# Minibinder variants against ribosomal protein uL23

Our target is large ribosomal subunit protein uL23, with this sequence: MSAVNAQTKYDEGRLMQVLVAPIVSEKATMIAEKSNSVTFKVLQDATKYEIKAAVELMFKVNVKAVAVLNIKGKTKRFGKSVGRRDNLRKAYVTLQAGQELNLGGESA

We start from this minibinder: PSPRELRRTARRYRRIARRLKRILKRYGSKFTENERVLIENFADILERFAEFLEKGELGPANDRAIKFMDWVYRKYLKLIRRRINQ

Computed backbone of the complex, before any changes:
């Protein structure tokens, strides 16, 4: 029992903050329909394993796969000065067949 | 957010968790077994989340985590309303 995989070592408080926001777009909707995948904005330092554990904790589903993507933040203006938006880390979370996160979501 | 605001938010989540469990007791036959498991799990998550808010365990992520948790809660409410109104 001394060999513990990374998912069982993650603190629940950490897992509860890994998922930042759902991403809702025409592309995300298409991916959900074609691949049974849900898209989330996640923490910049979140690993695939943390994201999998977080989704499984929050929604009591089985996650088949996680794909992550880092999107570099764009330059933005604040009146006379220029700043930079935060980078975006997206996760595409594929669920096992027969599972979904759409808890009555069609009615919005 | 101040510690006082976090304690207030934590109390709200605990109230929601109790309400969800009451709904399961009163209207459990309106839900499938899987739906009952999901709702009970979410109530338990809200109780643990409230504890983490009070302890400051989420640090600078408090506001974002609260917004996400509220989004999840709204999804569960829609499911619940749909089943009870059948």
């Amino acid at each position: 029992m001394s060999a513990v995989n990374a998912q069982t070592k993650y603190d629940e408080g950490r897992l509860m903050q890994v998922l930042v926001a759902p991403i809702v777009s025409e592309k995300a909707t298409m991916i959900a329909e074609k691949s049974n995948s849900v898209t989330f904005k996640v923490l910049q330092d979140a690993t695939k394993y943390e994201i999998k554990a977080a989704v499984e904790l929050m929604f009591k589903v089985n996650v088949k796969a996680v794909a992550v993507l880092n999107i570099k933040g764009k330059t933005k203006r604040f009146g006379k000065s220029v700043g930079r938006r935060d980078n975006l880390r997206k996760a595409y979370v594929t669920l096992q067949a027969g599972q979904e996160l759409n808890l009555g979501g069609e009615s919005a | 957010p101040s510690p006082r605001e976090l304690r207030r938010t934590a109390r709200r989540y605990r109230r929601i968790a109790r309400r969800l469990k009451r709904i399961l007791k009163r209207y459990g036959s309106k839900f499938t077994e899987n739906e009952r498991v999901l709702i009970e799990n979410f109530a338990d998550i809200l109780e643990r989340f409230a504890e983490f808010l009070e302890k400051g365990e989420l640090g600078p992520a408090n506001d974002r985590a609260i917004k996400f948790m509220d989004w999840v809660y709204r999804k569960y409410l829609k499911l619940i309303r749909r089943r009870i109104n059948q």

Every structure and binding effect here is a computed prediction, and none has been measured in an experiment.

Round 1. We begin with I45M, and the binder's predicted grip on the target loosens. In the starting design, our current lead, I45 sits on helix 2 and rests against target L57 and M58. With methionine there, the binder has no reliable placement on the target, so we have no new contacts to inspect. Both side chains are hydrophobic, but isoleucine is branched and fairly rigid, while methionine is longer and more flexible. We can infer that shape matters at this position, and we keep I45.

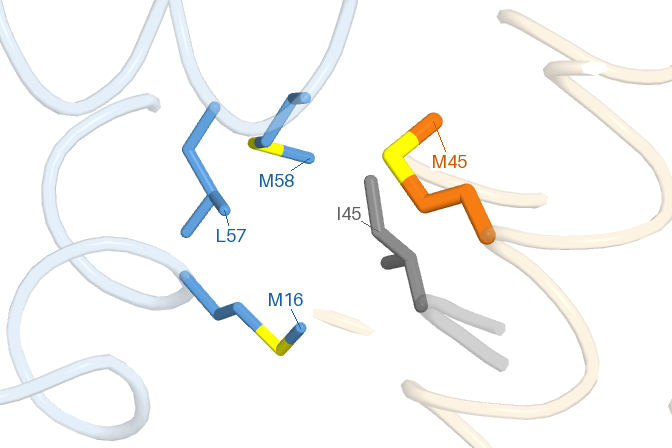
The I45M change, with the old side chain in gray, the new one in orange, and target M16, L57 and M58 in blue. These views use one predicted model apiece and draw its polar contacts as dashes; a bond that most other predictions lack is treated as absent in the text.

Round 2. Next is M69V, whose modelled interface is worse than that of the current lead. Binder M69 reaches from helix 3 to target M58, the same residue that I45 touches from helix 2. The valine variant yields no dependable picture of the complex. Valine is shorter and branches close to the backbone, so it may simply fail to span the gap. M69 stays.

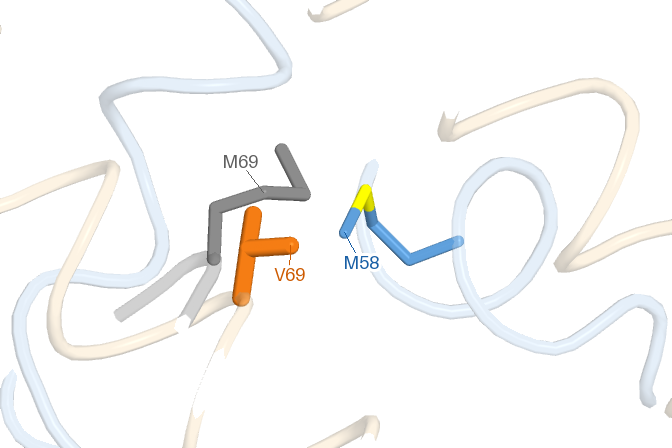
The M69V change beside target M58.

Round 3. With L58T, the binder is predicted to hold the target less firmly. Binder L58 lies in a loop and leans on G13 and Q17 of a target helix. Glycine has no side chain, which leaves room for a leucine to lie close to the backbone. Threonine is smaller and more polar and probably covers that spot less well, although the variant's position is too uncertain to confirm this. We retain the leucine.

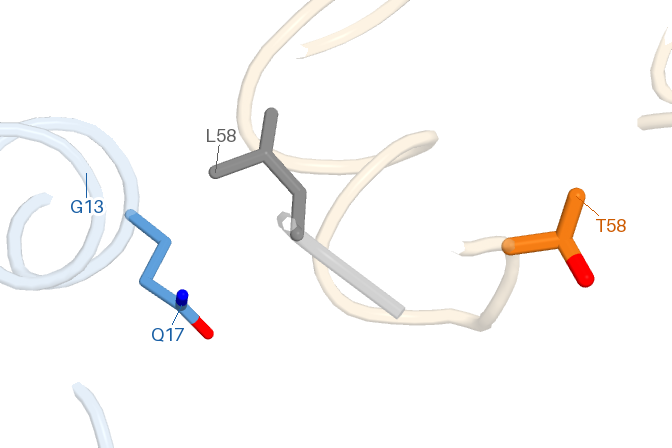
The L58T variant laid onto the earlier design's pose, with target G13 and Q17.

Round 4. Against the target, the F68D form is predicted to perform worse than the current lead. Look at what F68 does from binder helix 3: its ring nestles among target L19, V20, A21, P22, F40, M58 and F59, a broad nonpolar patch. With aspartate, no convincing bound arrangement emerges. The likely cost is twofold, since we lose the ring's packing and put a charge where it has no obvious partner. F68 remains.

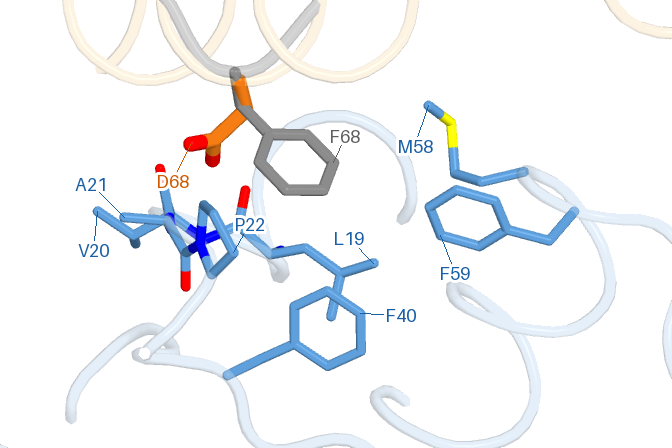
The F68D variant overlaid on the earlier pose, among target L19, V20, A21, P22, F40, M58 and F59.

Round 5. The I45W variant loses to the current lead on predicted affinity. We are back at the binder position facing target L57 and M58, this time with the largest side chain available, and again the binder cannot be placed with confidence. Methionine and tryptophan both fall short of isoleucine, which suggests that the site prefers a compact, branched shape to extra hydrophobic reach. The lead is unchanged.

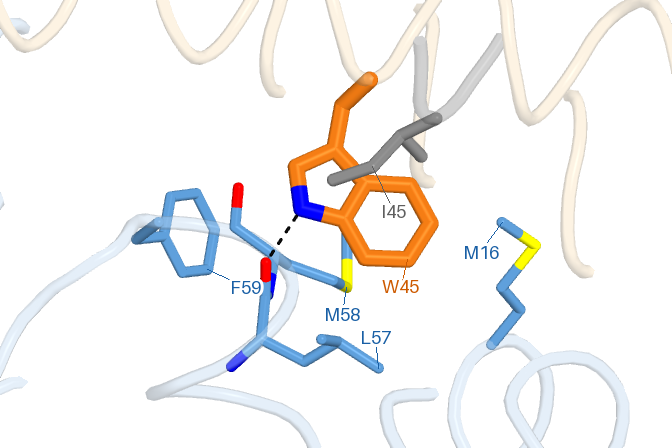
The I45W change near target M16, L57, M58 and F59.

Round 6. The N41L+I45W+W71I variant, set against the current lead, is expected to be a weaker binder. In the lead, N41 on helix 2 makes a hydrogen bond to the backbone of target L57 and lies against target K60, while W71 on helix 3 covers target P22. Leucine's side chain cannot make that bond, and isoleucine offers less surface than tryptophan. But the variant has no trustworthy pose, and I45W is already unfavorable alone, so we cannot say what the other two changes cost. None is carried forward.

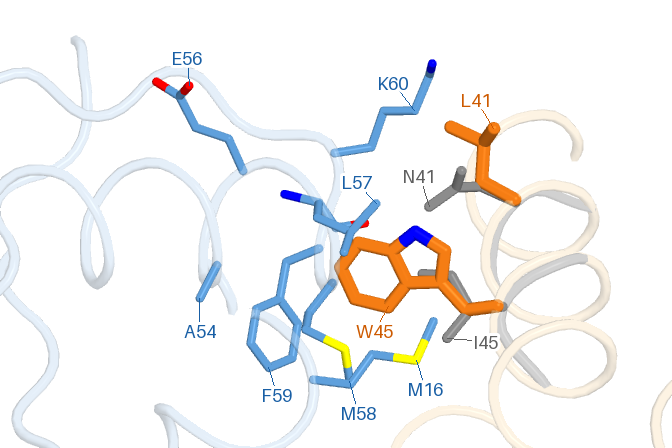
The I45W and N41L changes laid onto the earlier pose, with target residues including M16, L57, M58 and K60.

Round 7. With K75R, the computed grip neither tightens nor loosens appreciably. Binder K75, on helix 3, only grazes target L103, whereas the arginine forms a hydrogen bond to N102 in the same target loop. Notice that a new hydrogen bond need not improve a design. Polar groups give up bonds to water in order to pair, and that exchange may be roughly even here. We stay with K75.

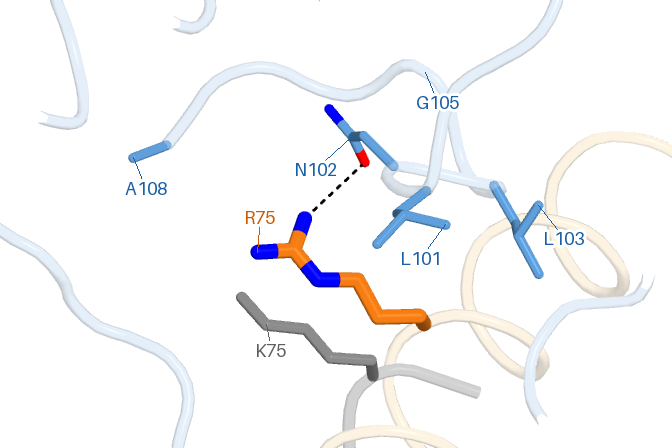
The K75R change alongside target L101, N102, L103, G105 and A108.

Round 8. For F49W, the predicted interface is poorer than the current lead's. F49, on binder helix 2, presses against target M16, and an aromatic ring is generally a good partner for methionine. Tryptophan is also aromatic, but it is wider and carries a polar NH group. It may crowd the site, though without a well-defined complex we cannot see a clash. We keep F49.

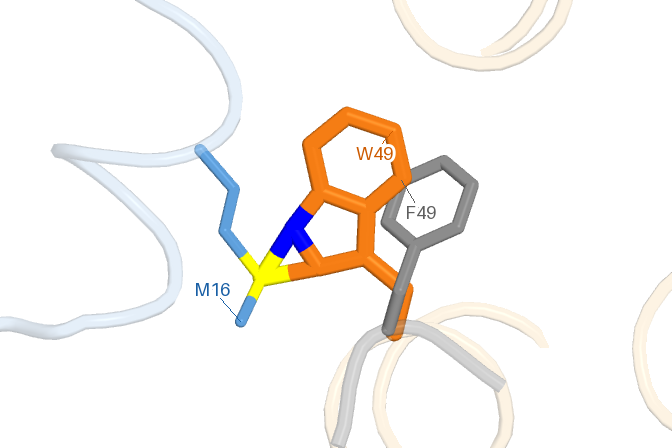
The F49W change next to target M16.

Round 9. With F52K, the binder is predicted to hold the target far more firmly. F52, on binder helix 2, lies against target E12, G13 and M16, and the lysine touches those very same residues, so these contacts alone do not explain the gain. One possibility is that lysine's carbon chain preserves the packing while its positive tip suits the neighborhood of the acidic E12, although we see no salt bridge from it. The F52K variant becomes the current lead.

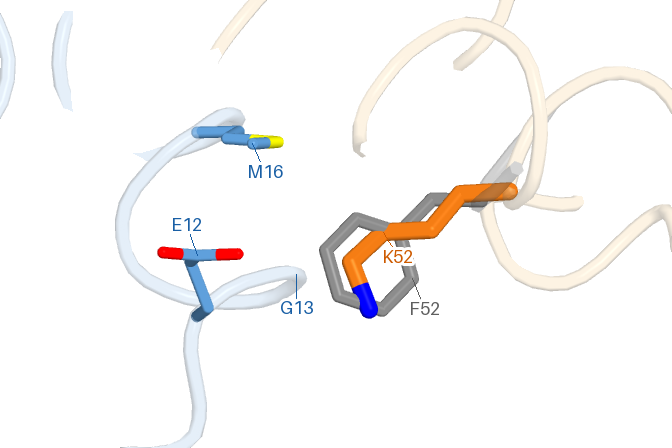
The F52K change facing target E12, G13 and M16.

Round 10. The R48L+R64L+Y76H form performs far worse in the predictions than the current lead. Binder R48, on helix 2, has a salt bridge to target E12. On helix 3, R64 rests on target V20, and Y76 in this lead just brushes target M58 and F59. The variant's binding position is unresolved. Leucine cannot form the salt bridge, which is a plausible reason for the drop, but the three changes come together and we cannot divide the blame. All three are set aside.

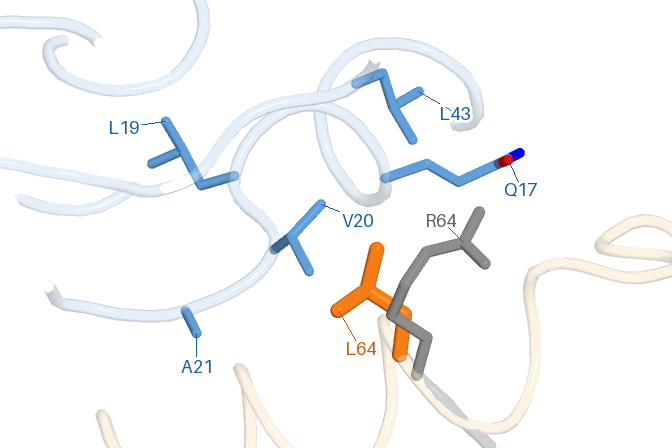
The R64L change overlaid on the earlier pose, with target Q17, L19, V20, A21 and L43.

Round 11. Against the current lead, M69I+L79I+R82Q loses heavily on computed affinity. All three positions are on binder helix 3: M69 meets target M58, L79 skims target N102, and R82 lies against target G105. We get no reliable contacts for their replacements. Isoleucine at 69 branches near the backbone, as valine does, so this result is consistent with a need for methionine's reach. The other two changes could matter just as much, however. The lead stands.

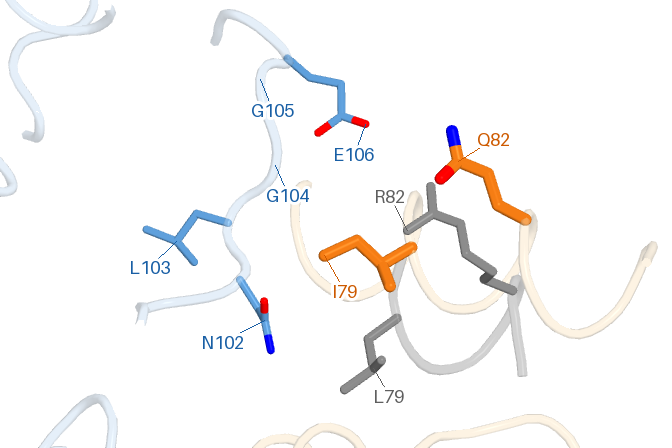
The L79I and R82Q changes beside target N102, L103, G104, G105 and E106.

Round 12. The L58K variant is predicted to be a far weaker binder than the current lead. Here we do have contacts to compare. Where the binder's leucine covers target G13 and Q17, the lysine finds no lasting partner. Binder K52 also loses its packing against target E12 and M16, although binder F68 gains a contact with target F59. Taken with L58T, this suggests that a hydrophobic side chain in the loop helps seat this end of the interface. L58 stays.

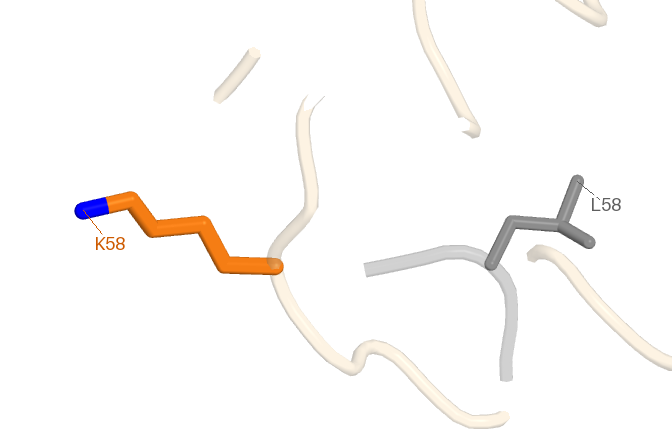
The L58K change, with the old binder laid onto the new pose and no target residue near enough to draw.

Round 13. With K52L+A65I+W71I, the modelled grip loosens sharply. In the current lead, K52 lies across target E12, G13 and M16, A65 on helix 3 makes only slight contact with target M16, and W71 spans target P22, F40 and F59. The variant has no clear placement. It removes a charge, enlarges a small residue and gives up a broad ring, and any of these could hurt. W71I has now appeared in two unfavorable combinations, but never alone. We adopt none of these changes.

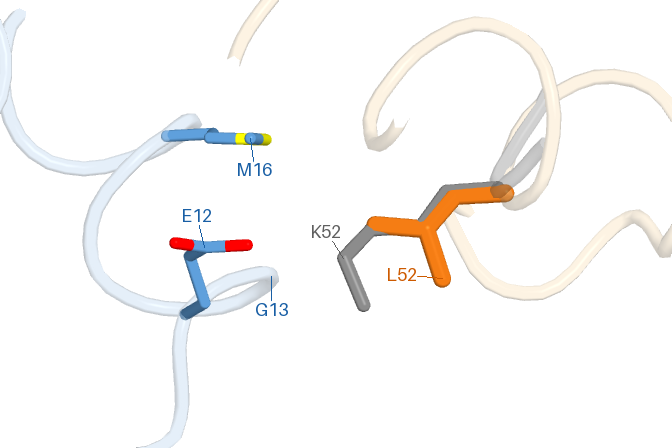
The K52L change laid onto the earlier pose, with target E12, G13 and M16.

Round 14. For N34Q, the predicted interface is about equal to that of the current lead. Position 34 is on binder helix 2, and neither asparagine nor glutamine keeps up a contact with the target. Lengthening an amide side chain by one carbon presumably matters little when it has no partner. The lead keeps N34.

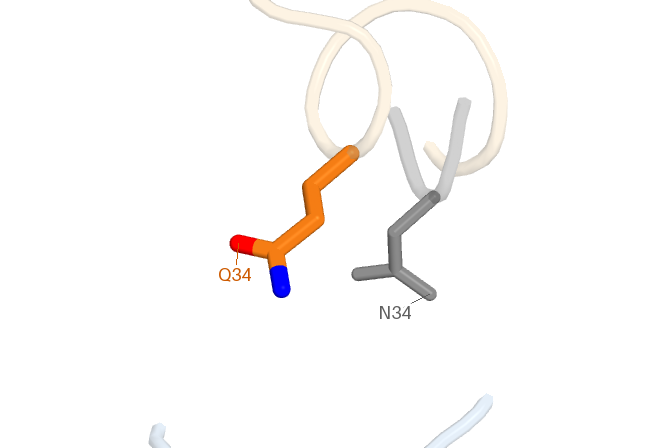
The N34Q change, with no target residue close enough to be shown.

Round 15. With I45K+R48K+R64L, the binder is expected to hold the target far less firmly. The lead uses I45 against target L57 and M58, R48 against target E12, and R64 against target V20. Where the variant would sit is unclear. Lysine at 48 keeps the positive charge but alters its reach and bonding geometry, while lysine at 45 brings a charge to a hydrophobic patch. Our earlier results make position 45 a reasonable suspect, though this round does not isolate it. The lead is unchanged.

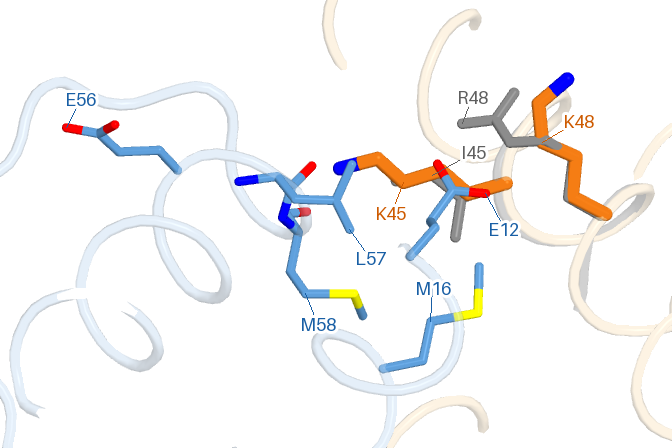
The I45K and R48K changes overlaid on the earlier pose, with target E12, M16, E56, L57 and M58.

Round 16. Against the target, the N34Q+L38Q+R64P form is predicted to perform far better than the current lead. On binder helix 2, L38 simply rests on target K60, whereas Q38 makes hydrogen bonds to the backbone of target F59 and E100, and to target N102. Binder Q34 now brushes target V61, G98, Q99, E100 and N102. On helix 3, P64 keeps only a trace of the arginine's contact with target V20. Elsewhere, binder E35 gains packing against target N102, binder N41 adds a hydrogen bond to the backbone of target M58, and binder I45 reaches target M16, while binder A61 loses target Q17. Glutamine can both donate and accept hydrogen bonds, which suits exposed backbone, so Q38 offers a plausible explanation. Still, only N34Q has been tried alone, to little effect, and the credit belongs to the combination. We carry all three forward.

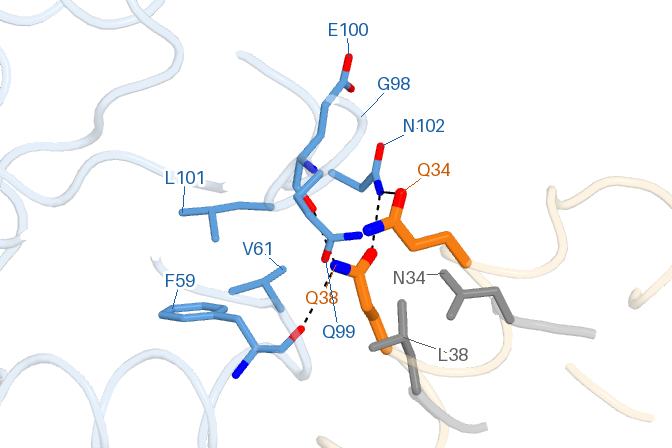
The L38Q and N34Q changes with target F59, V61, G98, Q99, E100, L101 and N102.

The best design overall therefore carries N34Q+L38Q+F52K+R64P. It is predicted to bind far better than the start, with a confidently modelled interface, and its sequence is: PSPRELRRTARRYRRIARRLKRILKRYGSKFTEQERVQIENFADILERFAEKLEKGELGPANDPAIKFMDWVYRKYLKLIRRRINQ

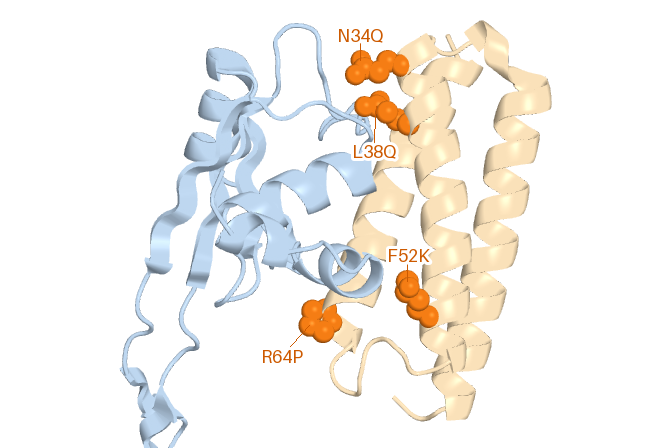
The whole final complex, with the target in pale blue, the binder in pale orange, and side chains that differ from the start as orange spheres.

So what does this target want from a binder? At the center, the predictions favor closely fitted hydrophobic side chains: phenylalanine at binder position 68 for the patch around target P22, F40 and F59, isoleucine at 45 and methionine at 69 around target M58, and phenylalanine at 49 against target M16. They also favor a leucine at binder position 58, over target G13 and Q17.

Around that center, they favor polar residues. Binder K52 and R48 put positive charge near target E12, and the amides of binder Q38 and N41 bond to the target's backbone. Of these, only K52 is supported by a single change. The case for the others, as for binder W71 on target P22, rests on contacts and combined changes.

What the predictions discourage is putting polar or charged residues at binder positions 58 and 68, using larger side chains at 45 or 49, and shortening the one at 69.